The target is a bacterial bis(5'-nucleosyl)-tetraphosphatase (symmetrical): MATYVIGDVHGCVRTLEALVASFGHDPTIDRLWFTGDLVNRGPGSLEVLRWVRGLGERATAVLGNHDLHLLSVSLGVRAARRKDTFQPILAAPDRDELLDWLRQRPVMVRDDDWLLVHAGLRPDWSVARAEQLARDAERALRDAPIQILRQMYREGESPAPVARALRILVSIRTCDSRGVPDFSYTGPPGDAPGRLRPWYEFRSADDVRIVFGHWAALGLHLDRVIGLDTGCAWGGKLTAMRLDDEQIFQVPRIDA

The starting binder is a nanobody of 123 residues: EVQLVESGGGVVQPGGSLRLSCAASGFTFDDEAAYWYRQAAGIERELIAAIIIGDKAFYVDSVKGRFTISRDNSENTMYLQMNSLRAEDTGLYYCARDRQVKVGRYKVLIEIWGQGTLVTVSS

The site spans a helical stretch of the target, from R14 to F23, and a strand running from E246 to P252. The nanobody's CDR2 loop lies against the helix, while its Y35, Y37 and L47 gather around target P252. Its CDR3 loop follows the strand and reaches a hydrophobic patch of target L222, I226 and M241. Residues are numbered sequentially along each chain, without an antibody numbering scheme. All structures and binding outcomes here are computed rather than measured.

Problem: In which direction does Y35M shift the starting nanobody's affinity for the target?

Solution: Downward; predicted affinity drops sharply. Y35, in CDR1, rests against target P252, and aromatic rings stack well on proline. Flexible methionine offers no such flat face, which may explain the loss. The mutant cannot be placed reliably on the target, so its contacts are unknown. The starting design stays.

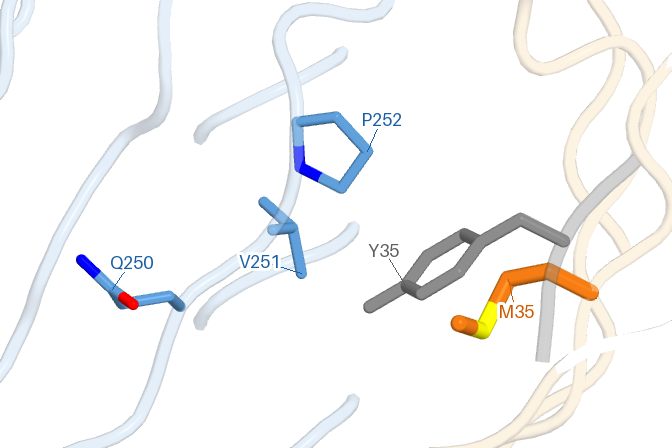
Y35M beside target Q250, V251 and P252, with the old side chain gray, the new one orange and target residues blue. Only one of the repeated predictions is pictured each time, with dashes for its possible hydrogen bonds; some don't hold up in repeat predictions, and the text doesn't count them.

Problem: Should you expect K56V/F58V/V108Y to boost binding?

Solution: No, expect a steep decline. In CDR2, F58 lies against target E17, A18, A21 and I254, whereas K56 only grazes target A21. V108, in CDR3, brushes target L220, L222 and I248. Losing the large ring at 58 is a plausible cause, but the changes come together and yield no trustworthy model of the complex. None is kept.

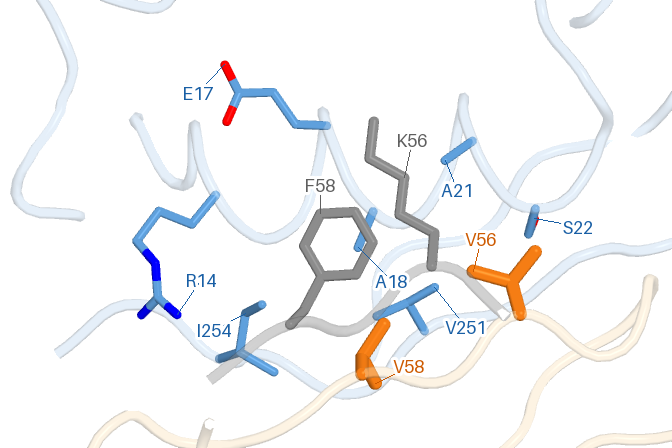
F58V and K56V, with target residues including E17, A18, A21 and I254.

Problem: What is the consequence of I53R for target engagement?

Solution: Stronger engagement is predicted. I53, in CDR2, touches target S22, while the longer arginine reaches target F23 and G24 at the end of the helix. Binder L109 also gains contact with target F249. A positive charge often suits a helix's C-terminal end, though a polar residue may simply fit this spot better than isoleucine. This mutant becomes the best design so far.

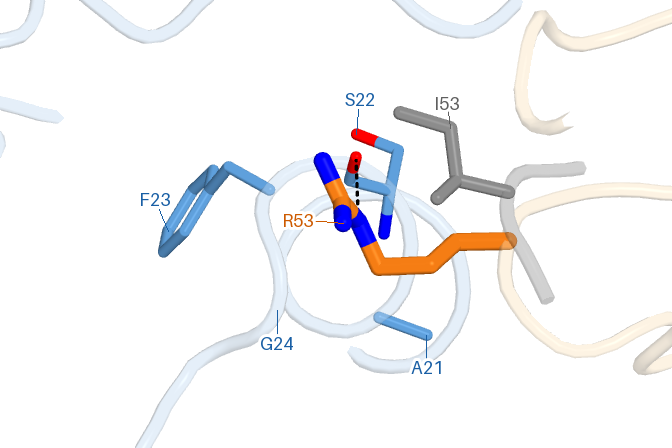
I53R beside target A21, S22, F23 and G24.

Problem: Which way does D98P/L109I move affinity, compared with the best design so far?

Solution: Downward; modelled affinity drops. Both changes lie in CDR3. D98 lightly touches target Q250, and proline makes no lasting contact. Isoleucine at 109 gives up leucine's packing against target F249 and only skims target I248 and Q250. Binder I52 also loses target A18. Proline may distort the loop, but this mutant cannot separate the two effects, and both changes are dropped.

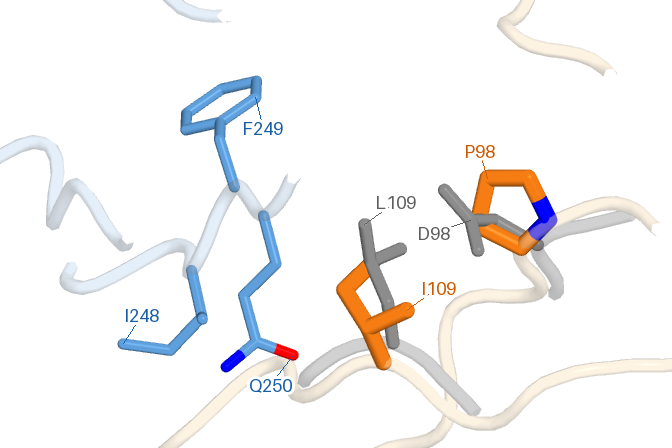
D98P and L109I with target I248, F249 and Q250.

Problem: Is Q100R/Y106F/K107R likely to boost binding?

Solution: Yes, a boost is predicted. In CDR3, Q100 hydrogen-bonds to target Q247, whereas R100 lies against that residue and bonds to the backbone of target I248. F106 loses tyrosine's hydrogen bonds to target R209 and D223 but still covers target L222, I226, M241 and E246, suggesting that the ring matters more than the hydroxyl.

R107 keeps the backbone pairing with target I248, although this model lacks lysine's salt bridge to target D245 and backbone bond to target E246. Binder L109 adds contact with target Q250. No single change can take the credit, and all three are carried forward.

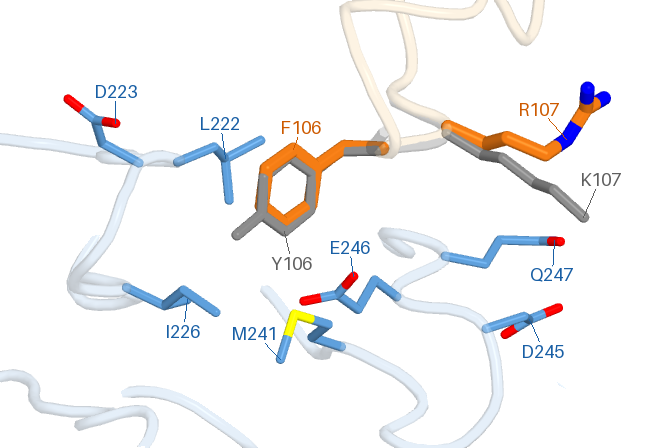
Y106F and K107R, with target residues including L222, I226, M241, D245 and E246.

Problem: What does A33P/I52V do to target engagement?

Solution: It strengthens predicted engagement. A33, in CDR1, has no stable contact, while proline just reaches target S22 and Q250. In CDR2, the smaller V52 holds on to target A21 and S22 but loses A18, and binder R53 loses target G24. These contacts do not explain the gain; perhaps proline steadies its loop in a useful shape. Both changes join the best design so far.

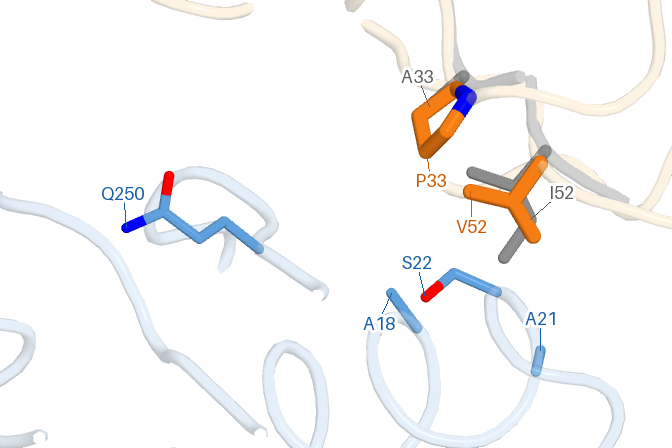
A33P and I52V with target A18, A21, S22 and Q250.

Problem: In which direction does R53H shift affinity?

Solution: Neither; computed affinity is about the same. In the best design so far, R53 rests on target S22, and histidine does likewise. Arginine's length and full charge therefore seem unnecessary in this setting. R53 stays.

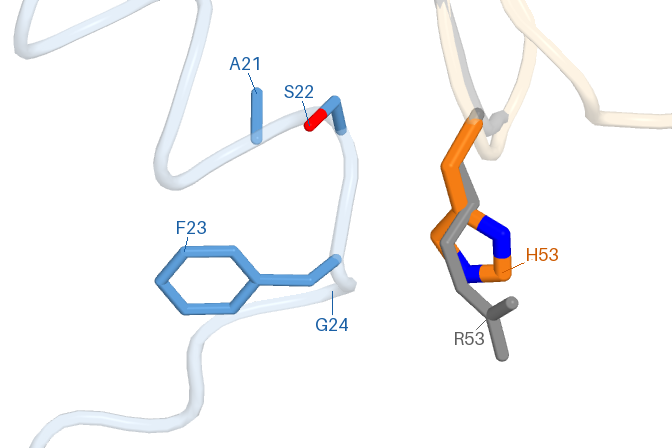
R53H beside target A21, S22, F23 and G24.

Problem: Should you expect L109I alone to boost binding?

Solution: No, expect little change. Leucine sits against target F249 and Q250, while isoleucine merely grazes target I248 and Q250, apparently at little cost. This points to D98P as the cause of the earlier decline, although the surrounding design has changed since then. L109 is retained.

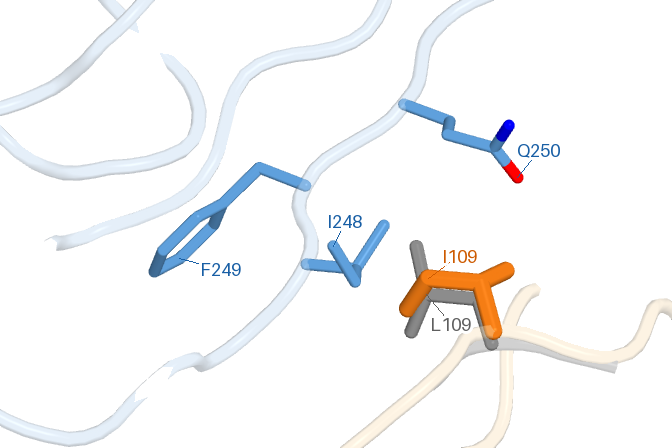
L109I beside target I248, F249 and Q250.

Problem: How does the reversal R107K affect target engagement?

Solution: Predicted engagement is essentially unchanged. Either residue now forms a salt bridge with target D245, lies against target Q247 and pairs its backbone with target E246 and I248. The two appear interchangeable, so the earlier gain probably owes more to Q100R, Y106F or both. R107 stays.

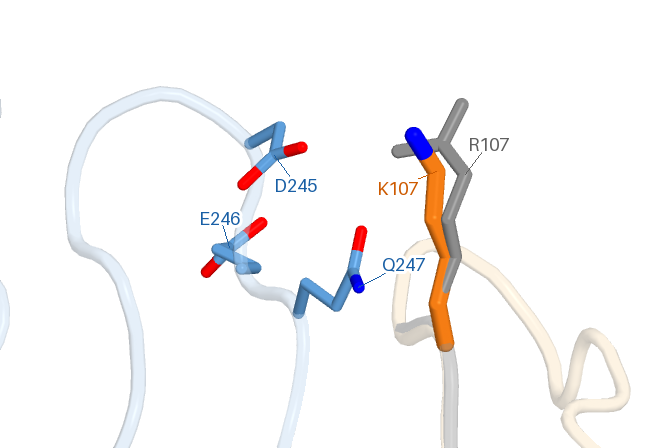
R107K beside target D245, E246 and Q247.

Problem: Which way does F58L/R107T move affinity?

Solution: Downward; predicted affinity falls. L58 keeps target A18 and I254 but no longer reaches E17 or A21. T107 loses the salt bridge to target D245 while preserving the backbone pairing. Elsewhere, binder V52 loses target A21 and binder R100 gains target F249. Either change could be responsible, and the pair is set aside.

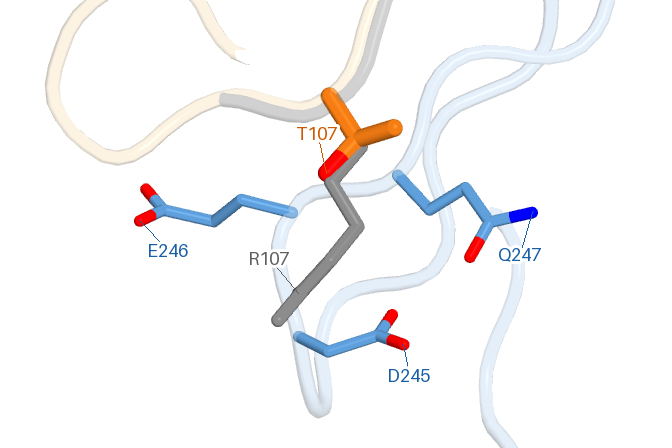
The R107T change of F58L/R107T, with target D245, E246 and Q247.

Problem: Is R107T by itself likely to boost binding?

Solution: No, binding is expected to stay about level. The salt bridge to target D245 disappears again, but threonine maintains the contact with target Q247 and the backbone bonds to target E246 and I248. Binder R100 again picks up target F249. Position 107 seems to work mainly through its backbone, which fits the similar results for lysine, arginine and threonine. R107 remains.

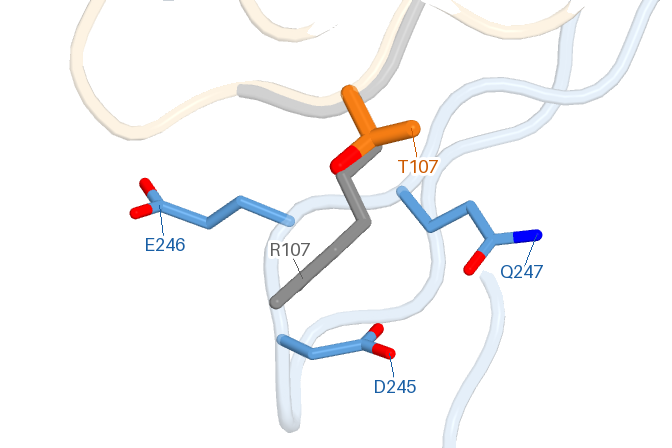
R107T alone, with target D245, E246 and Q247.

Problem: What is the consequence of F58L alone for target engagement?

Solution: Weaker engagement is predicted. Leucine again touches target A18 and I254 and misses E17 and A21. Small alanines leave a shallow surface on the helix, which a broad ring probably covers better than a branched chain. This change seems enough to explain the decline of F58L/R107T, and F58 is kept.

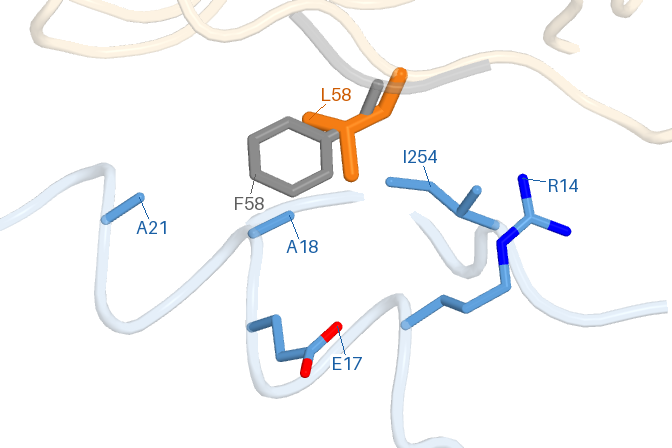
F58L with target R14, E17, A18, A21 and I254.

Problem: In which direction does F58L/R105Y shift affinity?

Solution: Downward; modelled affinity drops. L58 gives up the same helix contacts. In CDR3, R105 forms a salt bridge with target E246 and a hydrogen bond to the backbone of target D223, despite lying near positively charged target R209. Tyrosine removes that possible repulsion but loses both bonds, only brushing target D245 and E246. It fails to rescue F58L, and its own effect is unresolved. Neither change is kept.

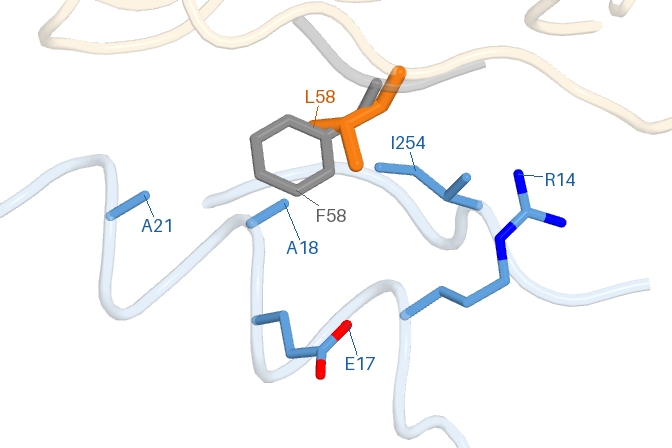
The F58L change of F58L/R105Y, with target R14, E17, A18, A21 and I254.

Problem: Should you expect L109W to boost binding?

Solution: No, expect a decline. Tryptophan retains leucine's contact with target F249 but loses Q250. Binder R100 trades its hydrogen bond to the backbone of target I248 for one to target Q247, which also bonds to the backbone of binder R107. Since isoleucine is tolerated here, the likely trouble is bulk that shifts CDR3 against the strand. L109 stays.

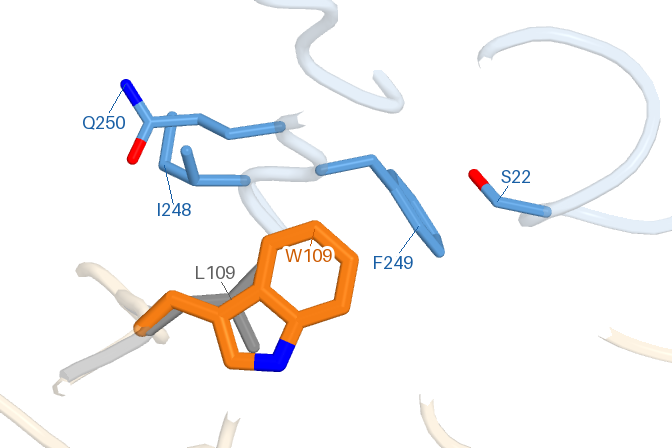
L109W with target S22, I248, F249 and Q250.

The best design overall carries A33P/I52V/R53 in place of the starting A33, I52 and I53, together with Q100R/Y106F/K107R. Its interface is modelled with confidence, and it is predicted to bind far better than the starting nanobody.

Its sequence is: EVQLVESGGGVVQPGGSLRLSCAASGFTFDDEPAYWYRQAAGIERELIAAIVRGDKAFYVDSVKGRFTISRDNSENTMYLQMNSLRAEDTGLYYCARDRRVKVGRFRVLIEIWGQGTLVTVSS

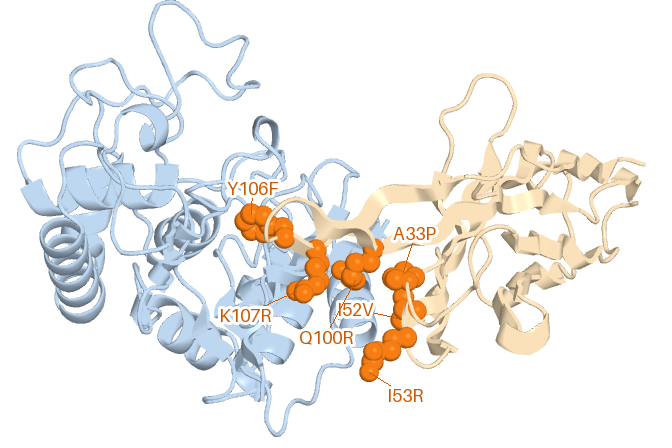
The final complex, with the target pale blue, the binder pale orange and side chains that differ from the start as orange spheres.

For this target, the predictions favor aromatic rings at binder position 35, against target P252, and at 58, across the helix and target I254. Near the helix's end they favor arginine or histidine at binder 53, with P33 and V52 supported only as a pair.

Along the strand, they favor a CDR3 that bonds to the target's backbone through R100 and the main chain of 107, while F106 covers the hydrophobic patch. Binder 107 accepts arginine, lysine or threonine, and 109 suits a medium-sized hydrophobic residue. Binder D61, R105 and E111 form modelled salt bridges with target R14, E246 and K237, respectively, though their individual worth is untested. The predictions argue against methionine at 35, smaller aliphatic residues at 58, tryptophan at 109 and, less certainly, proline at 98.